The target is an RNase H type-1 domain-containing protein from Lactobacillales. Its site is a stretch of β-sheet with adjoining helices and loops, where methionines and aromatic rings lie beside arginines and glutamates. The binder is a nanobody (VHH) of 119 residues. All structures and binding effects described here are computed, and none is measured.

Target sequence: MIRVRTDAAVNGNPGKVGIGIEILYEKQQFLFKENSEQLMDNHQAELWAIYRALIILQEKEWHHDMIFLNSDSKFAMMAIEKNYTKQVAYQEILKKVQGELQFFPQLFLEWIPEKENRGADQLARQALQQILGK

Starting binder: DVQLVESGGGLVQAGGSLRLSCAASGFTLGDYSMYWGRQAPGKGREWVSGISEFGGIKYYADSVKGRFTISRDNAKNTLYLQMNNLKPEDTALYYCARRESTESFDFYWGQGTQVTVSS

Folding the sequences together gives this model.
């Protein structure tokens, strides 16, 4: 079983982006952080963090395991759950996320409060600082 | 206390149908992802189906896709599994489950309801 926690940090709205990804595989922890010069708002960035986590899980060939994907973004969780967003700006990244989810036979979404997501948040902030501070 | 009580099992001929129920108490079912698992005689427990806390995502094991449908009624605090076109290999003790927390991989399990499919 795998637990994945994602978070994003954005400098502005829209702004430059850092993302953090924590993967707990059984009892072993794996940490990832990435950044982007492409400007995003908070909602785009949260969906992009989930998208990148799905790609990383596939690259490691872990996507067949039972996976619990945690996010503190109710927007991202509901948009993925419904496969729908009213705002056109989020439809492209949502489509990418849904496209990758097809390869995950046992992936479950779970919302968590921000205070339970501090590890992924710290990674996201570190990744953002790398692109801001150079 | 968290309690899960399964019902609706029984003996059925191959090709038949059953509807399982899982009555939840001690928590609000609509706030959690819910699962069905099963255990055949002499085998390990396997996952059958799941429904997300938002109700939009449902998953099924490949062996039951197109035959089984998971659903819930949050007003009744009850989870369901509609099982159609039953096969002898579906014979098992069926359990509903909820995760204990988002921090661990532990589950609350019900006692189970027996499903027996005769040829």
């Amino acid at each position: 079983m795998i637990r994945v926690r994602t978070d994003a940090a954005v400098n502005g709205n829209p702004g430059k982006v850092g993302i953090g990804i924590e993967i707990l595989y059984e009892k072993q922890q794996f940490l990832f952080k990435e950044n982007s010069e492409q400007l995003m708002d908070n909602h785009q960035a949260e969906l992009w963090a989930i998208y990148r986590a799905l790609i990383i899980l596939q690259e490691k060939e872990w996507h067949h395991d039972m996976i619990f994907l945690n996010s503190d973004s109710k927007f991202a969780m509901m948009a993925i759950e419904k496969n729908y967003t009213k705002q056109v700006a989020y439809q492209e990244i949502l489509k990418k996320v849904q496209g990758e989810l097809q390869f995950f036979p046992q992936l479950f979404l779970e919302w968590i409060p921000e205070k339970e997501n501090r590890g992924a948040d710290q990674l996201a902030r570190q990744a953002l600082q790398q692109i801001l501070g150079k | 206390d968290v309690q899960l009580v399964e019902s609706g099992g029984g003996l059925v001929q191959a090709g038949g149908s059953l509807r399982l129920s899982c009555a939840a108490s001690g928590f609000t079912l609509g706030d959690y992802s819910m699962y069905w698992g099963r255990q055949a005689p002499g085998k390990g427990r396997e996952w059958v189906s799941g429904i997300s806390e938002f109700g939009g995502i449902k998953y099924y094991a490949d062996s039951v896709k197109g035959r089984f449908t998971i659903s819930r009624d949050n007003a009744k605090n009850t989870l369901y599994l509609q099982m159609n076109n039953l096969k002898p290999e579906d014979t098992a003790l069926y359990y509903c489950a909820r995760r204990e927390s988002t921090e661990s991989f532990d589950f609350y399990w019900g006692q189970g309801t027996q499903v027996t499919v005769s040829s």

Numbering is sequential along each chain, with no antibody scheme applied. In the starting model, the binder's CDR2 meets the target helix bearing Met77, Met78 and Glu81. Binder Tyr35, Trp47 and Tyr59 cover the region around target Met66 and Phe108, while CDR3 lies across target Arg3, Arg5, Phe68 and Glu110. Each step mutates the incumbent, the best design so far, and is compared with it. Mutations always name binder residues.

In step 1, the Tyr35→Val + Phe54→Pro + Glu103→Gln substitution greatly reduces predicted affinity for the target. Val35 keeps target Phe108 but loses Met66, and Pro54 leaves the target helix for Trp111. Neutral Gln103 cannot replace the glutamate's salt bridges to target Arg3 and Arg5. Packing and charge pairing suffer together, so their costs cannot be separated.

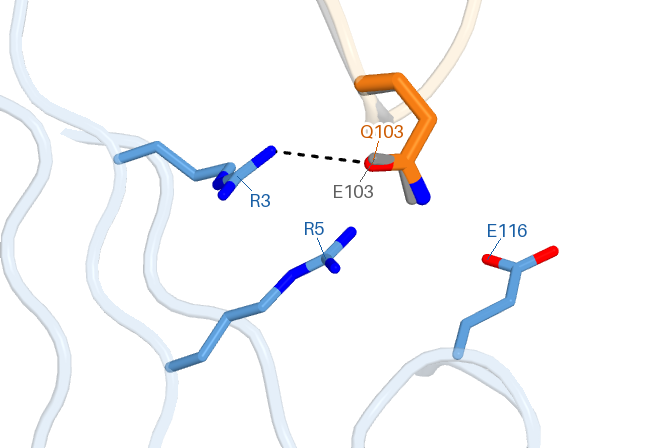
Glu103→Gln beside target Arg3, Arg5 and Glu116, with the old side chain gray, the new one orange and target residues blue. Here and below, any dashes link polar atoms that lie close in one sampled model; a bond that most other predictions lack is treated as absent in the text.

Under the Tyr35→Gly + Glu53→Tyr + Phe107→Arg variant of step 2, interaction with the target is expected to be strongly disfavoured. No reliable binding arrangement emerges, so only the old contacts can guide us. Glycine removes the ring that rests on target Met66 and Phe108, and arginine puts a charge where a nonpolar ring meets target Met1.

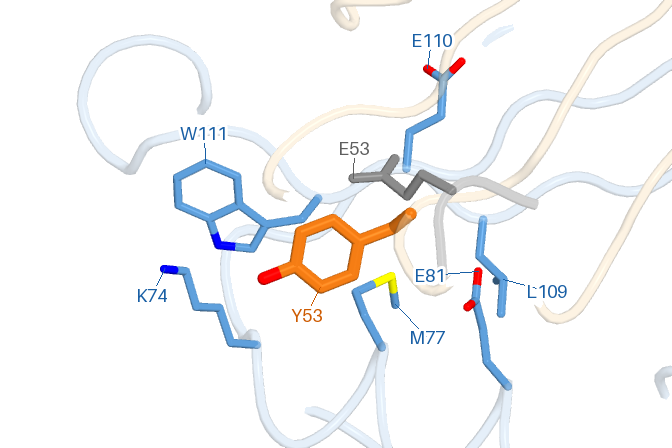
Glu53→Tyr near target Glu81, Leu109, Glu110 and Trp111.

Carrying Ser52→Tyr + Phe54→Tyr in step 3, the binder forms a predicted interaction weaker than the incumbent's. In CDR2, Tyr52 trades a hydrogen bond to target Glu81 for bonds to the target backbone at Leu107 and Leu109, with some packing. Tyr54 gains target Trp111 but loses Met77 and Met78. New contacts need not repay the ones they displace.

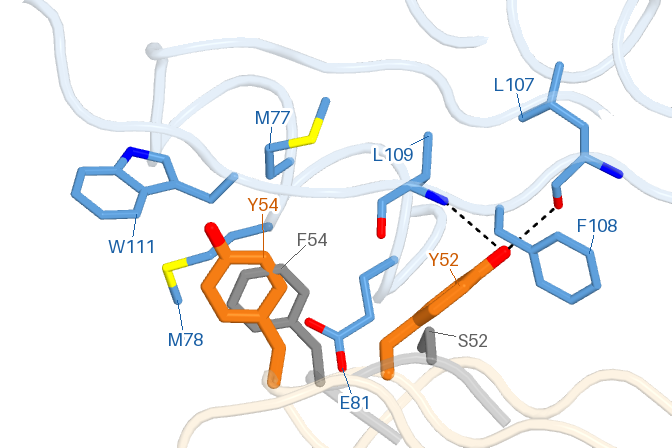
Ser52→Tyr + Phe54→Tyr with target Met77, Met78, Glu81, Leu109 and Trp111.

In step 4, the binder with Leu29→Ile + Glu53→Ser + Glu103→Asp should bind less avidly than the incumbent, by prediction. Positions 29 and 53 make little or no contact before or after. Asp103 still pairs with target Arg3 and Arg5 but loses the backbone hydrogen bond to Arg3, which suggests that length matters here as well as charge.

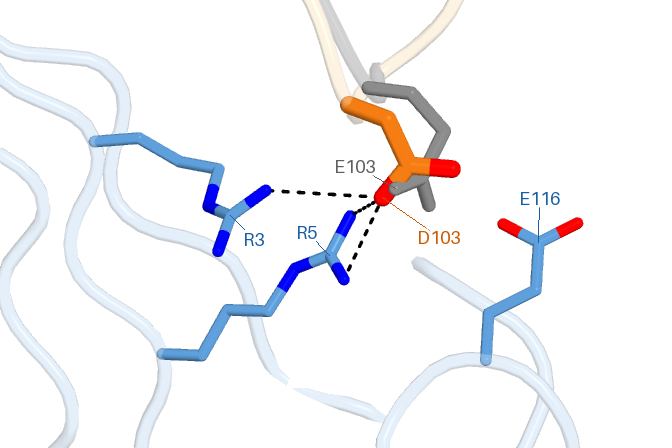
Glu103→Asp with target Arg3, Arg5 and Glu116.

Step 5 sets Tyr59→Asn + Thr102→Trp against the incumbent: a large advantage to the incumbent in computed binding. Asn59 loses target Gln106, although it bonds to the backbone of target Leu109. Trp102 gives up packing against target Glu110 and a hydrogen bond to Glu116. Binder Glu103 also loses its backbone bond to target Arg3, perhaps because the bulky indole shifts CDR3.

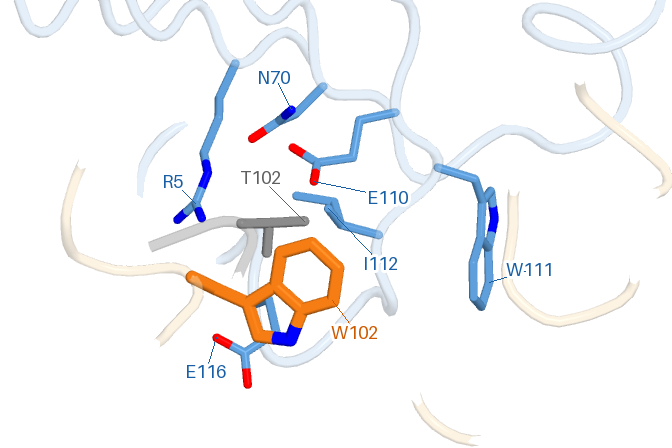
Thr102→Trp among target Arg5, Glu110, Ile112 and Glu116.

In the Ser52→Asn + Phe54→His + Phe105→Ala variant of step 6, the modelled bond with the target is far weaker than in the incumbent. The complex is too uncertain to inspect. In the incumbent, Phe105 lies among target Met1, Ile2, Arg3, Leu24, Glu26 and Phe68, a surface that alanine's methyl group is unlikely to cover.

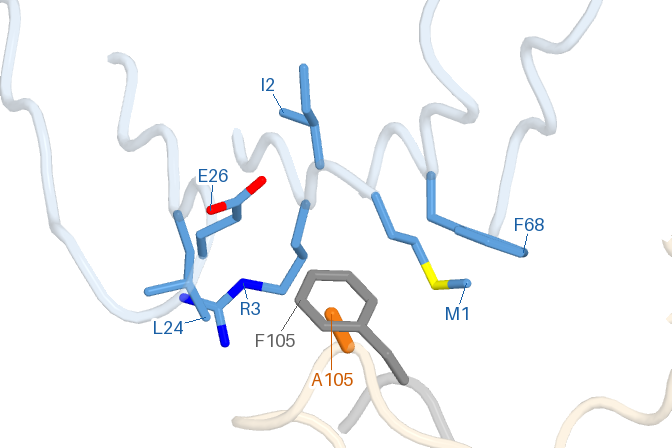
Phe105→Ala with target Met1, Ile2, Arg3, Leu24 and Phe68.

In step 7, the Tyr59→Val + Arg99→Ser + Thr102→Asp substitution sharply reduces predicted affinity, and the binder cannot be placed with confidence. Serine removes the charge that pairs with target Glu110, while aspartate brings an acid to a position beside target Glu110 and Glu116. Repulsion is plausible, as is a cost for removing the ring from target Phe108.

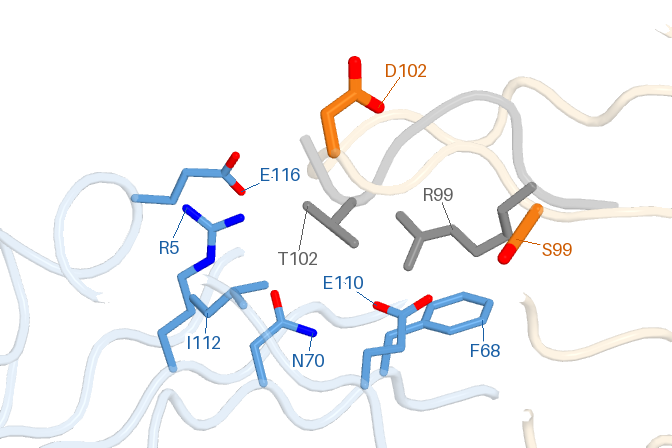
Arg99→Ser + Thr102→Asp, overlaid on the incumbent's pose, near target Arg5, Phe68, Glu110 and Glu116.

Under the Phe54→His + Glu103→Gln + Phe107→Leu variant of step 8, interaction is predicted to be heavily disfavoured. His54 loses target Met77, and Leu107 loses target Met1. Gln103 replaces a like-charge approach to target Glu116 with a hydrogen bond, but surrenders the salt bridges to target Arg3 and Arg5. Relieving that repulsion may cost more than it returns.

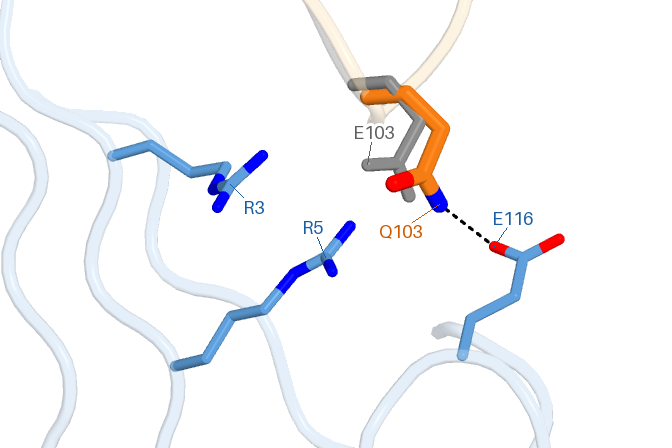
Glu103→Gln alongside target Arg3, Arg5 and Glu116.

Carrying Tyr35→Phe + Gly50→Ser + Phe107→His in step 9, the binder forms a computed interaction much weaker than the incumbent's. These modest changes remove a hydroxyl near target Met66, add a side chain near target Phe108 and offer target Met1 a more polar ring. With no dependable model of the complex, contacts cannot explain the size of the loss.

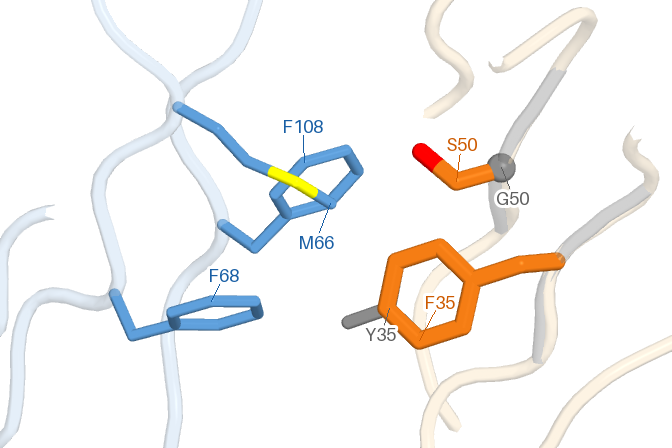
Tyr35→Phe + Gly50→Ser, overlaid on the incumbent's pose, with target Met66, Phe68 and Phe108.

In step 10, the binder with Glu53→Asp + Arg99→Leu + Phe107→Trp is expected to bind far less avidly than the incumbent. Its position on the target is unresolved. Leucine cannot reproduce arginine's salt bridge with target Glu110, and tryptophan may fit poorly beside target Met1.

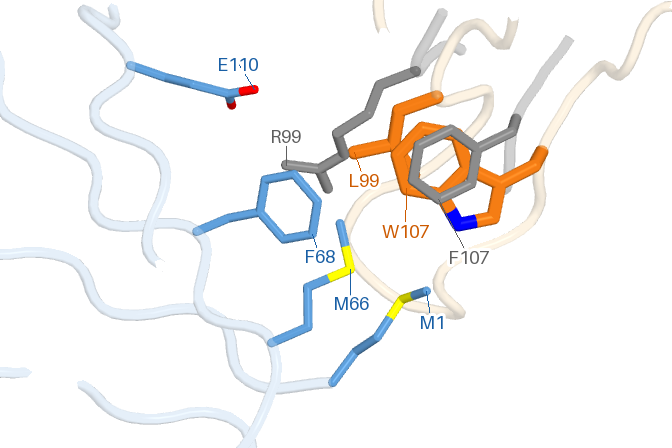
Arg99→Leu + Phe107→Trp near target Met1, Met66, Phe68 and Glu110.

Step 11 sets Glu53→Gln + Ile57→Leu against the incumbent: advantage to the variant in predicted binding. Glu53 only grazes the target around Glu110, whereas Gln53 hydrogen-bonds to the backbone of target Trp111. An amide can donate a hydrogen bond and carries no charge, which may suit this acidic neighbourhood. Leu57 keeps target Leu109 while releasing Glu81, and binder Tyr59 gains a bond to the backbone of target Leu107. Both mutations are carried forward, their separate contributions unknown.

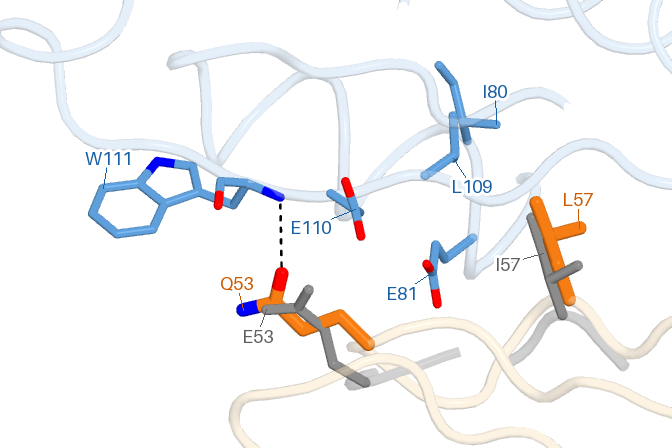
Glu53→Gln + Ile57→Leu with target Glu81, Leu109, Glu110 and Trp111.

In the Ser33→Asn + Tyr59→Phe + Ser104→Thr variant of step 12, the modelled bond with the target is stronger than in the incumbent. In CDR1, Asn33 retains serine's hydrogen bond to the backbone of target Leu109 and adds packing against Phe108, a possible source of the gain. Phe59 stays on target Gln106 and Phe108 but loses Pro105 and Leu107. Position 104 has no lasting contact in either form. This variant becomes the incumbent.

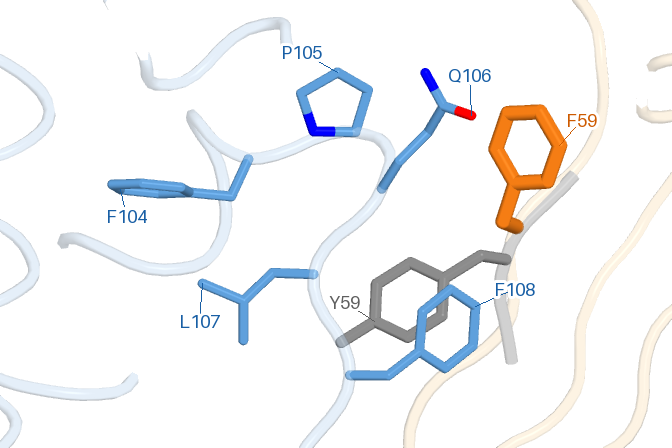
Tyr59→Phe beside target Pro105, Gln106, Leu107 and Phe108.

In step 13, the Lys58→Thr + Phe59→Tyr + Glu100→Lys substitution enhances predicted affinity. The restored Tyr59 regains target Pro105, which Thr58 also brushes, and binder Phe107 now reaches target Phe68. Position 100 makes no stable contact with either charge, so contacts do not explain any effect it has. All three mutations are kept. Notice that a mutation accepted in a group, as Phe59 was, need not be useful by itself.

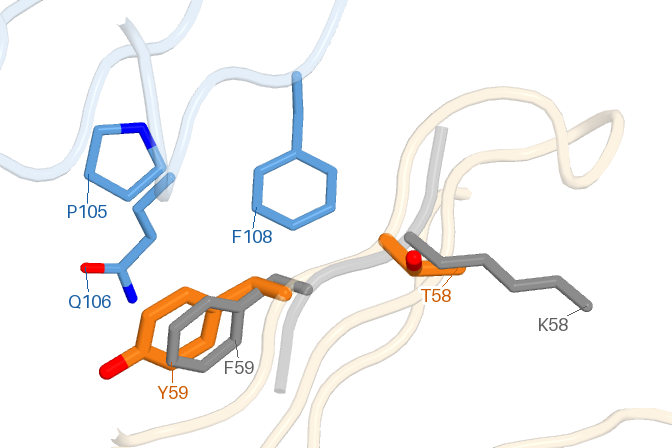
Lys58→Thr + Phe59→Tyr with target Pro105, Gln106 and Phe108.

Under the Gly56→Ala + Phe105→Val variant of step 14, interaction is expected to be strongly disfavoured. Ala56 preserves the backbone hydrogen bond to target Glu81 and adds packing there. Val105 holds only target Met1, abandoning Ile2, Arg3, Leu24 and Phe68. This is the likelier cause, since valine is hydrophobic but lacks the reach and broad face of a ring.

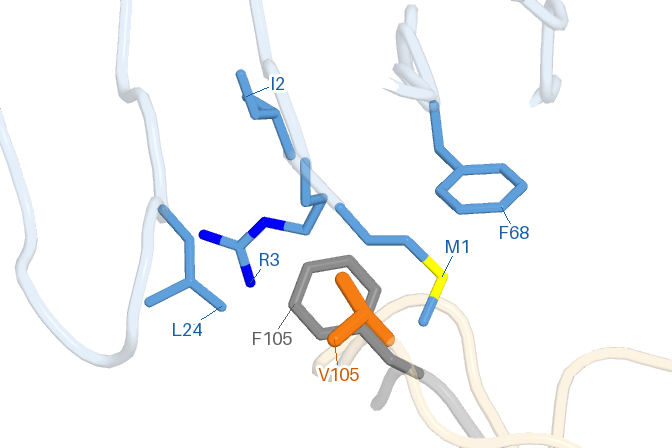
Phe105→Val among target Met1, Ile2, Arg3, Leu24 and Phe68.

Carrying Leu57→Ile + Phe107→Tyr in step 15, the binder forms a predicted interaction far weaker than the incumbent's. Ile57 recovers contact with target Glu81, while Tyr107 keeps target Met1 but loses Phe68. Binder Asn33, Tyr35 and Thr102 also lose packing against target Phe108, Met66 and Glu110, respectively. A moved methyl branch and an added hydroxyl seem enough to change how the whole binder sits.

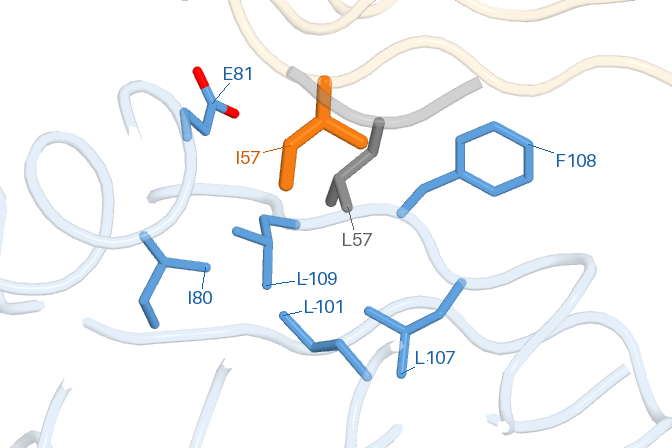
Leu57→Ile near target Ile80, Glu81, Leu107 and Leu109.

In step 16, the binder with Asn33→Pro + Phe54→Tyr + Leu57→Ile is predicted to bind much less avidly than the incumbent. Proline has no hydrogen-bond donor, and position 33 loses its bond to the backbone of target Leu109 along with its packing against Phe108. Tyr54 gives up target Met77, while Ile57 maintains contact with target Leu109.

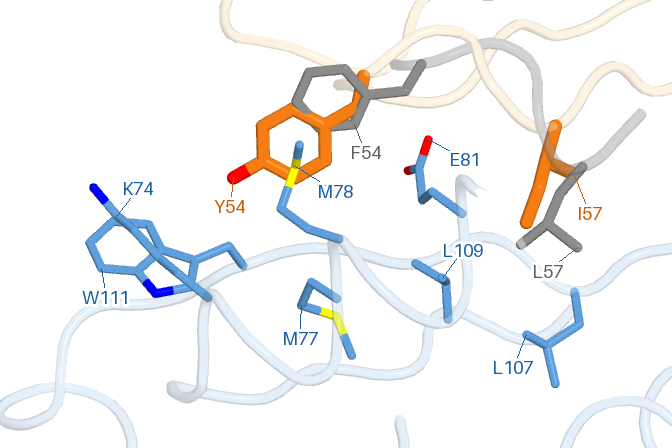
Phe54→Tyr + Leu57→Ile with target Met77, Met78, Glu81 and Leu109.

Step 17 sets Phe54→Tyr + Thr102→Asp against the incumbent: a wide advantage to the incumbent in computed binding. Tyr54 again misses target Met77. Asp102 gains a salt bridge to target Arg5, but loses packing against target Glu110 and sits close to the negative Glu116. A new charge has to be judged against all its neighbours.

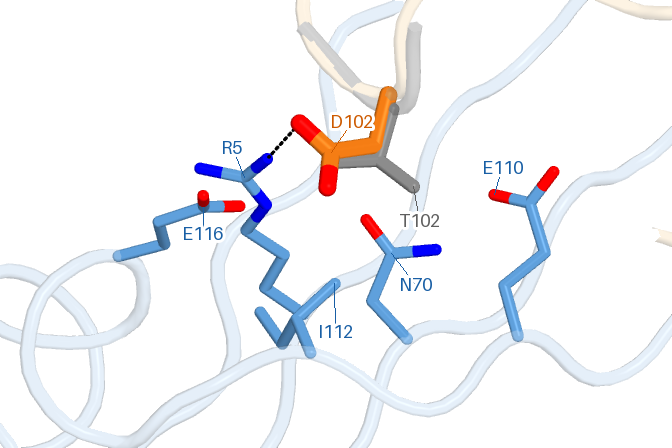
Thr102→Asp among target Arg5, Glu110, Ile112 and Glu116.

In the Phe54→Leu + Leu57→Arg + Arg99→Trp variant of step 18, the modelled bond with the target is far weaker than in the incumbent. Leu54 exchanges target Met77 for Lys82, and charged Arg57 leaves target Leu109, merely skimming nearby hydrophobic residues. Trp99 still lies against target Phe68 and Glu110 but cannot form the salt bridge. Binder Glu103 also loses its ion pair with target Arg3.

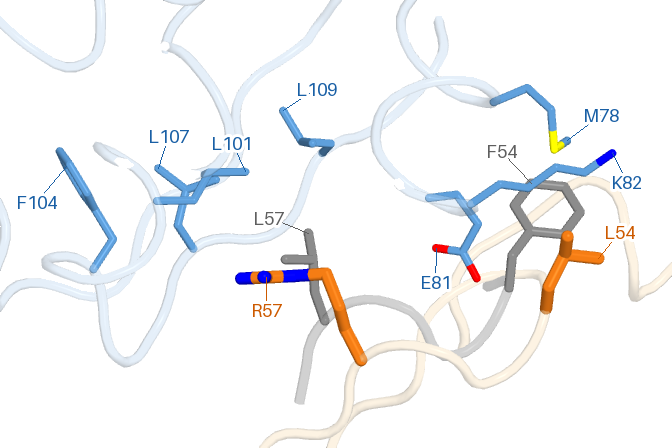
Phe54→Leu + Leu57→Arg with target Met78, Glu81, Lys82, Leu107 and Leu109.

The best design overall is the one from step 13, which has a confidently modelled interface and is predicted to bind far better than the start. Its net mutations are Ser33→Asn + Glu53→Gln + Ile57→Leu + Lys58→Thr + Glu100→Lys + Ser104→Thr.

Final binder: DVQLVESGGGLVQAGGSLRLSCAASGFTLGDYNMYWGRQAPGKGREWVSGISQFGGLTYYADSVKGRFTISRDNAKNTLYLQMNNLKPEDTALYYCARRKSTETFDFYWGQGTQVTVSS

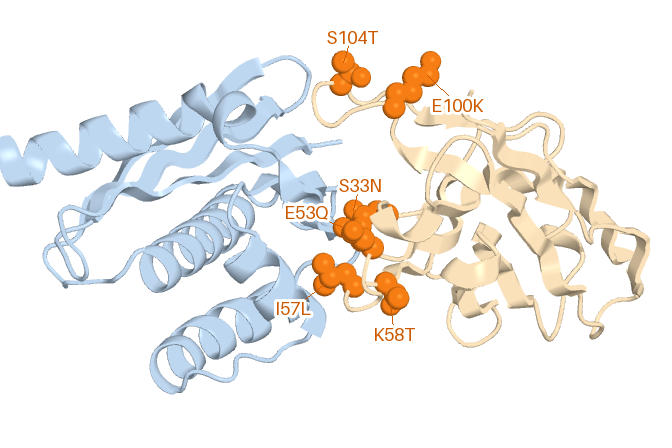
The whole final complex, with the target pale blue, the binder pale orange and side chains that differ from the start as orange spheres.

What, then, does this target want from a binder? The predictions favour aromatic rings on its nonpolar patches: binder Phe54 on target Met77 and Met78, binder Tyr35 and Tyr59 around target Phe108, and binder Phe105 and Phe107 by target Met1 and Phe68. Every replacement of Phe54 that can be modelled reliably loses target Met77. They also favour matched charges in CDR3, with Arg99 facing target Glu110, Glu103 facing target Arg3 and Arg5, and a small, neutral Thr102 between them.

The predicted gains come around this core, in designs with amides at binder positions 33 and 53 that bond to the target backbone, and with leucine at 57 against target Leu109. The changes to avoid are shrinking the rings or making them more polar, neutralising binder Arg99 or Glu103, and putting bulk or an acid at position 102. Because every step changes several residues, these preferences are inferences from combinations, and none is established for a single mutation.